Biochemist: The target is the addiction module toxin RelE, from Pseudomonadota.

Target sequence: MPEKKPLEWSPRAQRNIESIRDYIAVDNPVAAQSVLGEIRRVAESLRNFPMMGHAGERVGTRELVLSKYPYTLIYRLTPKKIGIVAVTHQSRKYLS

Starting antibody Fv, numbered sequentially along each chain: VH: EVQLVESGGGLVKPGGSLKLSCAASGFLFSKLVMSWVRQSPEKRLEWVATINRDGSKKYYPDSVKGRFTISRDNAKNTLYLQMSSLRSDDTAIYYCTRLNYYQTAMVYWGQGTILTVSS VL: DIVVTQSPKFMSTSAGDRVSITCKARQDVKYSFNWYQQKPGQSPKLLIYRASNRHTGVPDRFTGSGSGTDFTLTISSVQSEDVADYFCQQDYRLPDTFGAGTKLELK

Here is the predicted structure of the unmutated complex.
Amino acid sequence: MPEKKPLEWSPRAQRNIESIRDYIAVDNPVAAQSVLGEIRRVAESLRNFPMMGHAGERVGTRELVLSKYPYTLIYRLTPKKIGIVAVTHQSRKYLS
Amino acid sequence: EVQLVESGGGLVKPGGSLKLSCAASGFLFSKLVMSWVRQSPEKRLEWVATINRDGSKKYYPDSVKGRFTISRDNAKNTLYLQMSSLRSDDTAIYYCTRLNYYQTAMVYWGQGTILTVSS
Amino acid sequence: DIVVTQSPKFMSTSAGDRVSITCKARQDVKYSFNWYQQKPGQSPKLLIYRASNRHTGVPDRFTGSGSGTDFTLTISSVQSEDVADYFCQQDYRLPDTFGAGTKLELK
Repeated sequence: MPEKKPLEWSPRAQRNIESIRDYIAVDNPVAAQSVLGEIRRVAESLRNFPMMGHAGERVGTRELVLSKYPYTLIYRLTPKKIGIVAVTHQSRKYLS
Repeated sequence: EVQLVESGGGLVKPGGSLKLSCAASGFLFSKLVMSWVRQSPEKRLEWVATINRDGSKKYYPDSVKGRFTISRDNAKNTLYLQMSSLRSDDTAIYYCTRLNYYQTAMVYWGQGTILTVSS
Repeated sequence: DIVVTQSPKFMSTSAGDRVSITCKARQDVKYSFNWYQQKPGQSPKLLIYRASNRHTGVPDRFTGSGSGTDFTLTISSVQSEDVADYFCQQDYRLPDTFGAGTKLELK
């Protein structure tokens, strides 16, 4: 049975989720926690299904679109780890 | 409790101008993206403008670009739509809407204000 | 612009029936698809966001499904208070676009 790869969050991905939290929490701290929880839950699922996302725009990346919230996880698979590179708003229609 | 109350609708002749207002309460107005959506007499819905939190970015469809200006006064919790060069096909109910925290679906809608453009 | 085609335009049904309303986007919109209900004399209200998520207070009989280009709103057991116009919307790319609407009546 192959072992699950560890999941790591880049400094950019950490800043991305903090920005998402802070943007939402100004008006609704409960919703901010729900969104962060879903982002983390979906990212954790990559340990079981690392090929779940589709090939990303940048070479060597994959992208997983969240169904519940309009965010995309951008990640890399290496032989040792799953690295979350960024978390972006799906459309970037209305930047703050 | 979230409330959005539109006002300023009326009867205007083609080529005329009118400014709509939307008074907002029950949420931190300055922290949320706002939009205007209109509904024609045939009940078709059309998005007409969106403005970001601080008012620095504004978005319009081609049908109203250059004629409509969305603005906001965050100190007064008020959203505006300045309309000019009005045409008969601008006749509609105009709704003030608030997007959700993820800047997508239009979660709250006001009661609407009626604009009639007629000769 | 991403055209959204909604069908049927009219639906007449009996209380307790299961009904489905469909919308097709001309391009892939992922999950960026919403459903609104507009009861007579009222403004639209959000029912479903991101294809399948019920907005707070929406009864369980309303189910959204689909992704990409094909989306369905299903009402599992129509009630008299469900008499309304229903509109779908893509919000993937500007301009946001709406389906033409479906009027649901009881017979």

Structural biologist: Every structure and binding effect discussed here is computed rather than measured.

Biochemist: What happens with VH L32E, VH Y102R and VL Y31F?

Structural biologist: Beforehand, VH Leu32 grazes target Asp27, and VL Tyr31 touches target Ser67. VH Tyr102 lies against target Ile24, Val35, Tyr69 and Pro70, its backbone hydrogen-bonding to His89. Predicted binding is reduced, and no reliable pose emerges. Arginine may suit that largely nonpolar patch poorly.

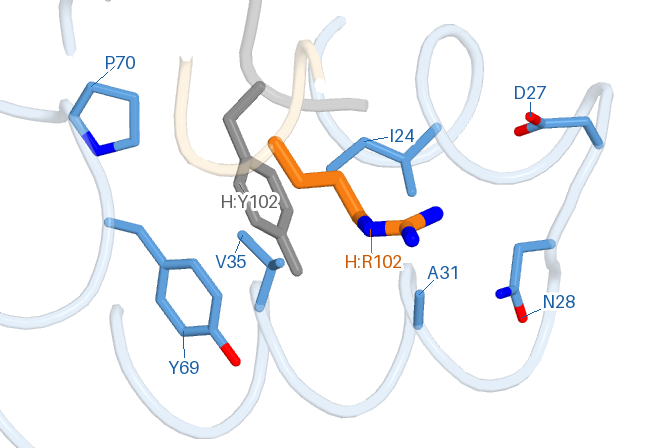
VH Y102R near target Ile24, Val35 and Tyr69, with the old side chain gray, the new one orange and target residues blue. Here and below, any dashes link polar atoms that lie close in one sampled model; the text follows the consensus of the predictions, so the two can differ.

Biochemist: Back on the starting design, what about VH F27I, VH L99Y and VL L94A?

Structural biologist: VH Phe27 skims target Asp27, both leucines touch target Tyr94, and VL Leu94 also meets target Lys93. Computed binding goes up, making this the working design. VH Ile27 has no steady contact, VH Tyr99 retains target Tyr94, and VL Ala94 keeps only target Lys93. The benefit may be indirect, since VH Arg53 gains contacts with target Tyr23 and Val26.

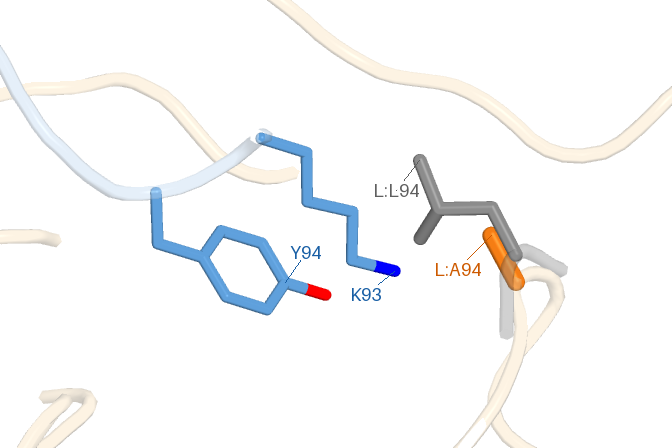
VL L94A beside target Lys93 and Tyr94.

Biochemist: And VH Y59K and Y99I with VL R50Y and N53E?

Structural biologist: Both VH tyrosines touch target Tyr94, and VH Tyr59 also holds target Lys93. VL Arg50 engages target Leu66 through Pro70 and Gln90, while VL Asn53 meets target Lys68. The variant is inferior by the score. The pose shifts, and although VL Tyr50 contacts that loop extensively, both VH positions release target Tyr94, which may contribute.

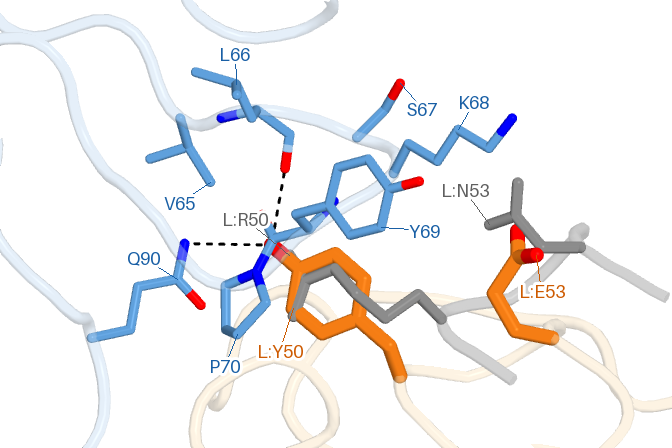
VL R50Y and N53E along target Leu66 through Pro70.

Biochemist: Suppose VL R50Y comes with VL S32A and VH R98L instead?

Structural biologist: Alongside VL Arg50's loop contacts, VL Ser32 hydrogen-bonds to target Gln90, and VH Arg98 forms a salt bridge with target Asp27. The predicted loss is large, and the complex cannot be placed reliably. Neither alanine nor leucine can supply those polar interactions, a plausible cause.

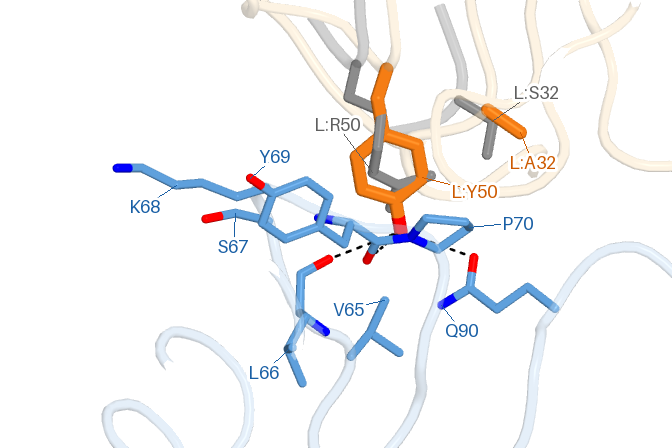
VL R50Y and S32A near target Tyr69, Pro70 and Gln90.

Biochemist: How do VL Y31D, S32P and N53W fare?

Structural biologist: VL Tyr31 covers target Val65 through Ser67, VL Ser32 bonds to target Gln90, and VL Asn53 touches target Lys68. Computed binding goes down sharply, with no dependable pose. Proline removes the serine hydroxyl and may distort the antibody loop, though its effect is not isolated.

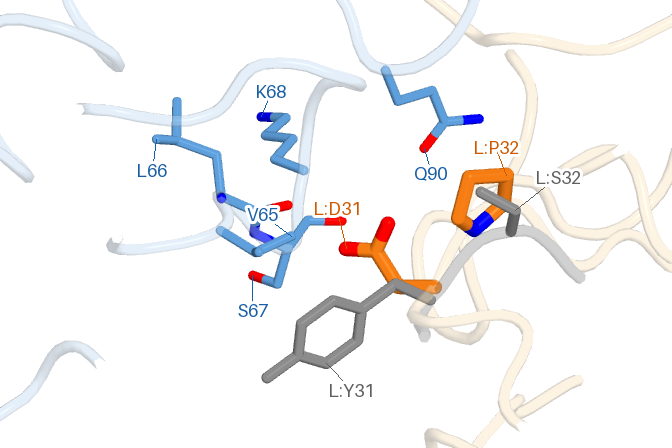
VL Y31D and S32P, laid onto the earlier design's pose, near target Val65, Ser67 and Gln90.

Biochemist: What of VH Y99L with VL K30R and A94L?

Structural biologist: VH Tyr99 touches target Tyr94, VL Ala94 touches target Lys93, and VL Lys30 has no stable partner. This is strongly disfavored by the calculation. The pose is too uncertain to explain why, and both leucines simply restore starting residues.

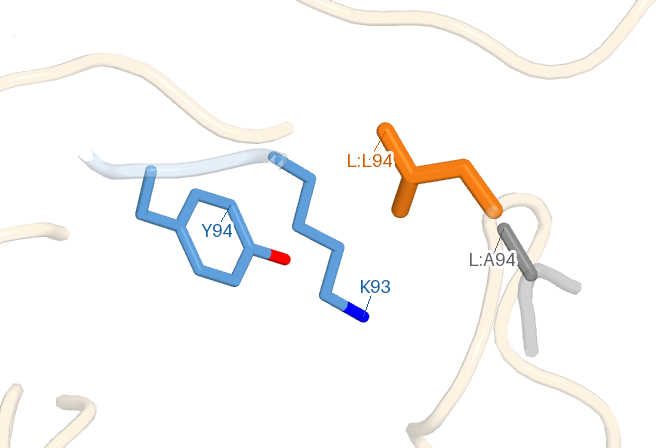
VL A94L beside target Lys93 and Tyr94.

Biochemist: And VH Y99I with VL K30R, Y31N and R50V?

Structural biologist: VH Tyr99 again meets target Tyr94 and VL Lys30 is free, while VL Tyr31 and Arg50 span target Val65 through Pro70. Predicted binding is improved, and all four substitutions carry forward. In a shifted pose, VH Ile99 keeps target Tyr94, and VL Arg30 pairs with target Glu57. VL Asn31 hydrogen-bonds to target Gln90 and the Leu66 backbone, and VL Val50 rests against target Tyr69 and Pro70. Smaller side chains may fit this loop better.

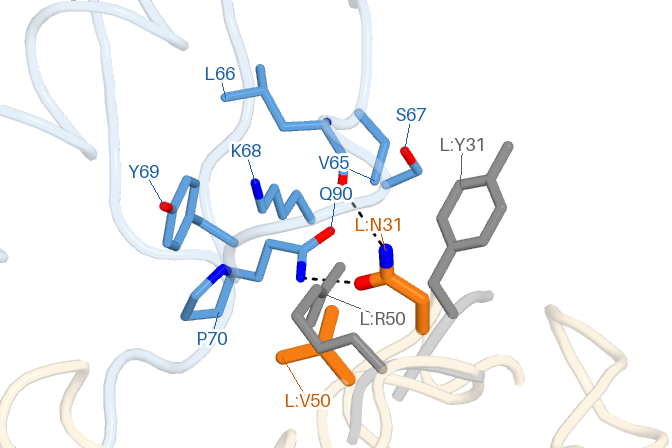
VL R50V and Y31N near target Leu66, Tyr69, Pro70 and Gln90.

Biochemist: What does VH Y101A do together with VL D91V and R93Q?

Structural biologist: VH Tyr101 contacts target Ile24, Asp27, Asn28 and Ala31. VL Asp91's backbone bonds to target Ser91 and Lys93, and VL Arg93 to target Gln90's backbone. The result is a predicted loss. VH Ala101 meets target Tyr23 and His89, VL Val91 keeps only the bond to target Ser91, and VL Gln93 disengages. Losing the aromatic ring may be part of the cost.

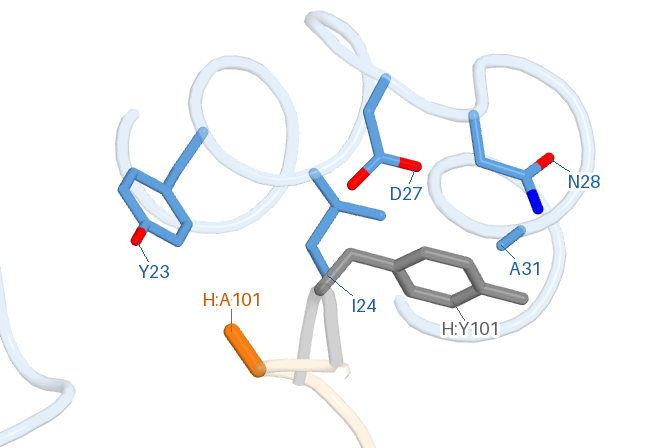
VH Y101A near target Tyr23, Ile24 and Asn28.

Biochemist: How about VH V33M, Q103K and T104N?

Structural biologist: VH Val33 brushes target Tyr23, VH Gln103 contacts target Tyr23 and His89, and VH Thr104 meets target Pro70. This variant is superior by the score and becomes the working design. VH Met33 reaches target Lys93 and Tyr94, VH Asn104 adds target His89, and VH Lys103 only skims target Pro70. VH Tyr101 also resettles against target Tyr23, Tyr71 and His89, so better overall packing may be responsible.

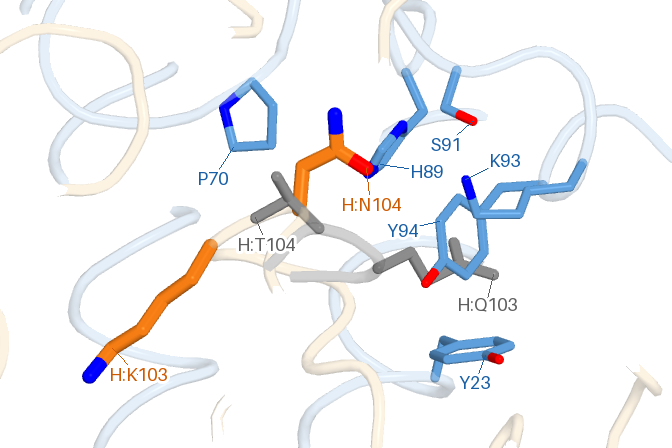
VH T104N and Q103K near target Tyr23, Pro70 and His89.

Biochemist: What follows from VH T50D with VL N31L and S32N?

Structural biologist: VH Thr50 grazes target Lys93. Both VL residues hydrogen-bond to target Gln90, and VL Asn31 also to target Leu66's backbone. Predicted binding is greatly reduced. VH Asp50 gains a salt bridge to target Lys93 and VL Asn32 still bonds to target Gln90, but VL Leu31 loses both hydrogen bonds, perhaps outweighing that gain.

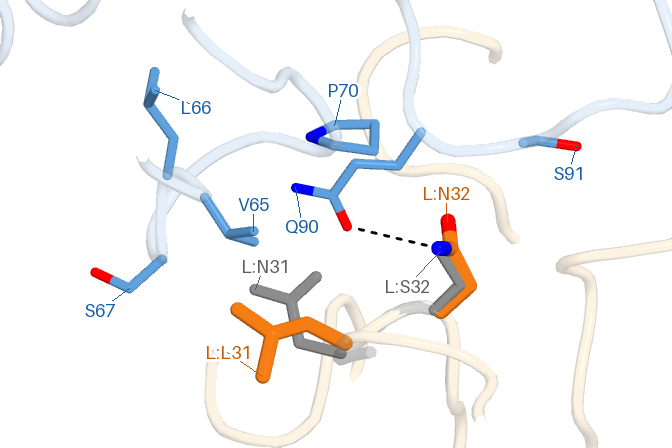
VL N31L and S32N near target Leu66 and Gln90.

Biochemist: And VH R53P with VL R30D and S52G?

Structural biologist: VH Arg53 lies against target Tyr23 and bonds to its backbone. VL Arg30 lightly touches target Val65 and Gln90, as VL Ser52 does target Ser67. Computed binding goes down steeply. VH Pro53 and VL Gly52 lose contact, while VL Asp30 brushes target Gln90. Releasing target Tyr23 is a likely contributor.

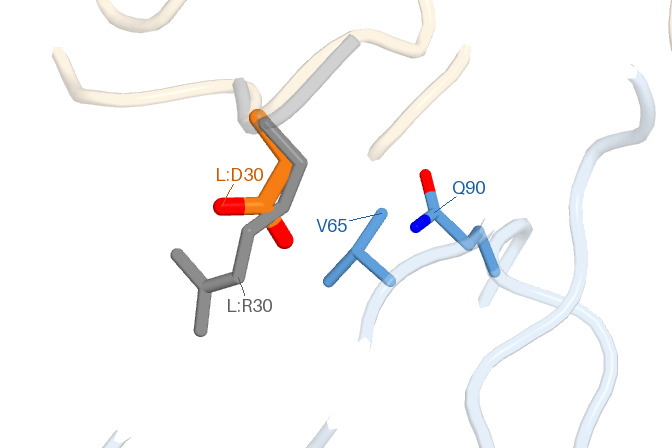
VL R30D near target Val65 and Gln90.

Biochemist: What about VH M33D, T50A and Y101L, plus VL Y49D in the framework?

Structural biologist: VH Met33 contacts target Lys93 and Tyr94, and VH Tyr101 nestles among target Tyr23, Ile24, Tyr71, His89 and Tyr94. VH Thr50 and VL Tyr49 skim target Lys93 and Lys68, respectively. The variant is far inferior by the score. VH Asp33 meets target Leu95 instead, and VH Leu101 keeps just target Tyr23 and a backbone bond to Tyr71. Thinner nonpolar packing probably matters.

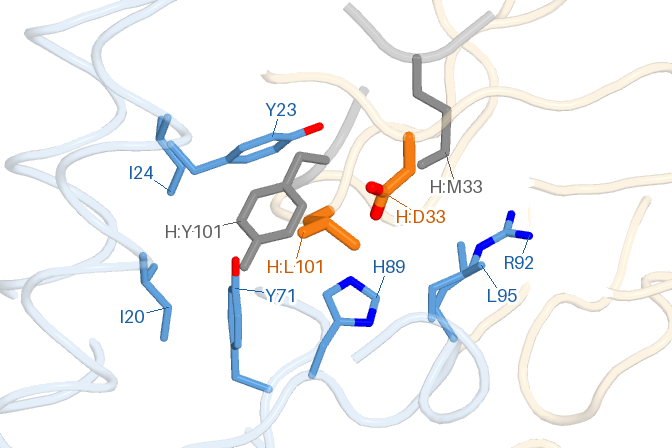
VH Y101L and M33D near target Tyr23, Tyr71, His89 and Leu95.

Biochemist: How do VH I99L, VH K103Y and VL D91Y compare?

Structural biologist: VH Ile99 and Lys103 only graze target Tyr94 and Pro70, respectively, whereas VL Asp91 now forms a salt bridge with target Lys93. There is a large predicted loss. VH Leu99 sits against target Tyr94, and VH Tyr103 stays marginal. VL Tyr91 trades the charge pair for contact with target Pro70, plausibly the main cost.

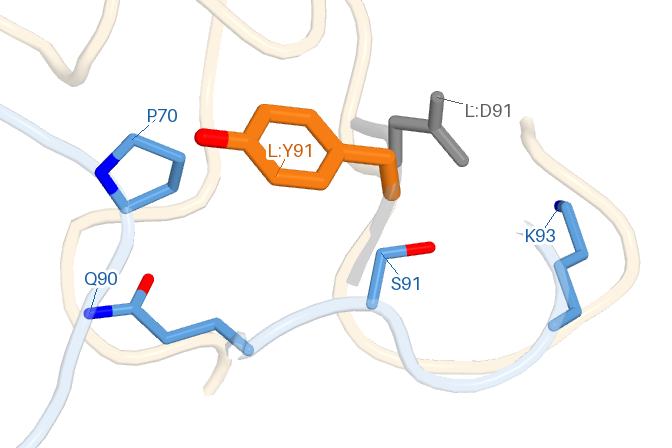
VL D91Y near target Pro70 and Lys93.

Biochemist: And VH I27F with VL V29F and A94L?

Structural biologist: None of the three old residues has a steady target contact at this point. The calculation favors the variant, so it becomes the working design. Neither phenylalanine engages the target, but VL Leu94 reaches target Arg92 and Lys93. VH Leu28 also gains target Val26, and VH Lys57 bonds to target Ser96. These additions may help, though VL A94L also appears in a disfavored variant, so context probably matters.

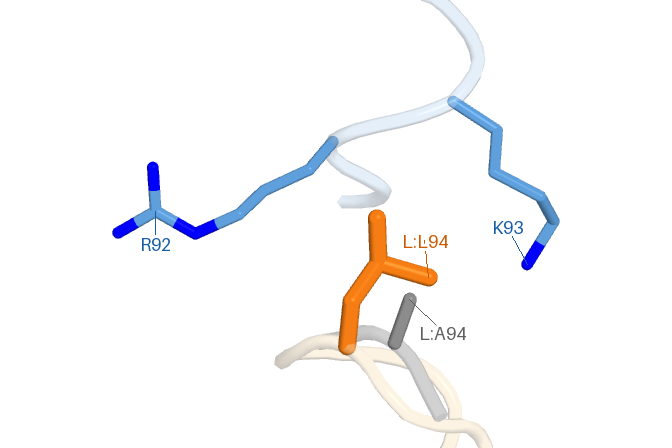
VL A94L beside target Arg92 and Lys93.

Biochemist: What happens with VH R53F and K57F plus VL R30K and L94Y?

Structural biologist: VH Arg53 touches target Tyr23, VH Lys57 bonds to target Ser96, and VL Leu94 meets target Arg92 and Lys93. VL Arg30 skims target His54, Glu63, Val65 and Gln90. Predicted binding is much reduced. Both phenylalanines lose contact, VL Tyr94 keeps only target Lys93, and VH Thr50 and Tyr59 release that lysine. A looser hold on the target's C-terminal segment could explain it.

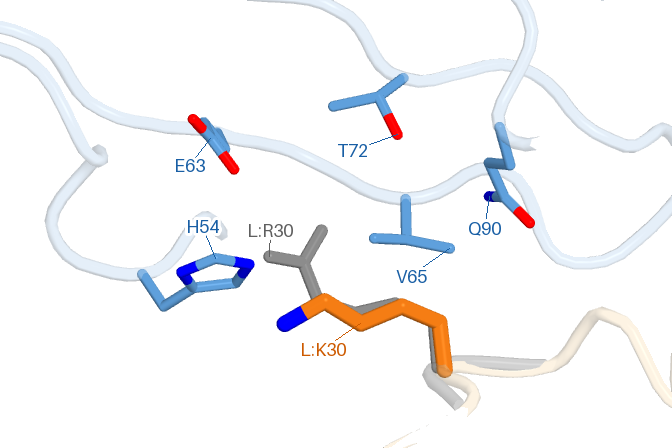
VL R30K near target His54, Glu63, Val65 and Gln90.

Biochemist: And VH R53S, N100S and Y101F?

Structural biologist: VH Arg53 touches target Tyr23, VH Asn100 has no steady partner, and VH Tyr101 contacts target Ile20, Tyr23, Ile24, Tyr71, His89 and Tyr94. This is heavily disfavored by the calculation. VH Ser53 disengages, VH Ser100 brushes target Asp27, and VH Phe101 retains only target Tyr23 and His89. The tyrosine hydroxyl may help seat the ring, but losing arginine could matter as much.

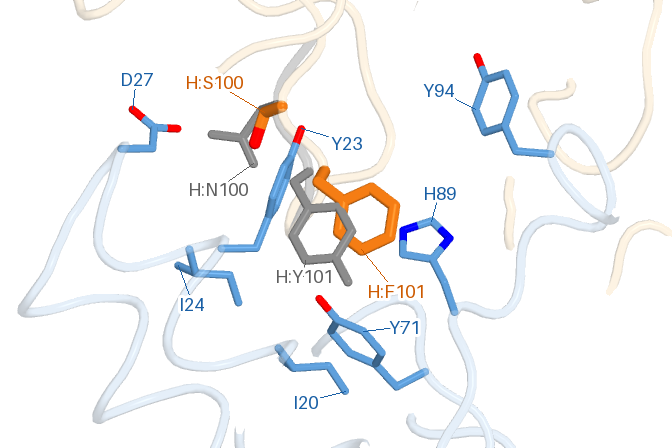
VH Y101F and N100S near target Tyr23, Asp27, Tyr71 and His89.

Biochemist: Which design is best overall?

Structural biologist: The working design, which is far superior to the start by the score and has a confidently predicted interface. Its net substitutions are VH V33M, L99I, Q103K and T104N, and VL V29F, K30R, Y31N and R50V.

Its sequence: VH: EVQLVESGGGLVKPGGSLKLSCAASGFLFSKLMMSWVRQSPEKRLEWVATINRDGSKKYYPDSVKGRFTISRDNAKNTLYLQMSSLRSDDTAIYYCTRINYYKNAMVYWGQGTILTVSS VL: DIVVTQSPKFMSTSAGDRVSITCKARQDFRNSFNWYQQKPGQSPKLLIYVASNRHTGVPDRFTGSGSGTDFTLTISSVQSEDVADYFCQQDYRLPDTFGAGTKLELK

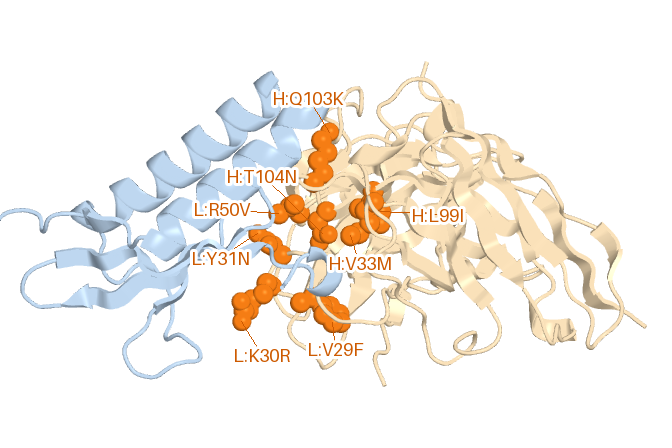
The whole final complex, with the target pale blue, the binder pale orange and side chains that differ from the start as orange spheres.

Biochemist: So what does this target want from a binder?

Structural biologist: The substitutions come in groups, so individual preferences are inferences. The predictions favor tyrosines at VH 101 and 102, covering the nonpolar and aromatic surface around target Tyr23, Ile24, Val35, Tyr69 and Tyr71, with VH Arg53 alongside. They favor complementary charges: VH Arg98 against target Asp27, and VL Asp91 and Asp96 against target Lys93, which VH Met33, VH Tyr59 and VL Leu94 also flank. Small polar VL Asn31 and Ser32 suit target Gln90, while compact VL Val50 suits target Tyr69 and Pro70.

They disfavor variants that replace those two tyrosines or VH Arg53, break the salt bridges, or remove the hydrogen bonds from VL 31 and 32. An extra salt bridge or a bulkier side chain is no guarantee of better predicted binding.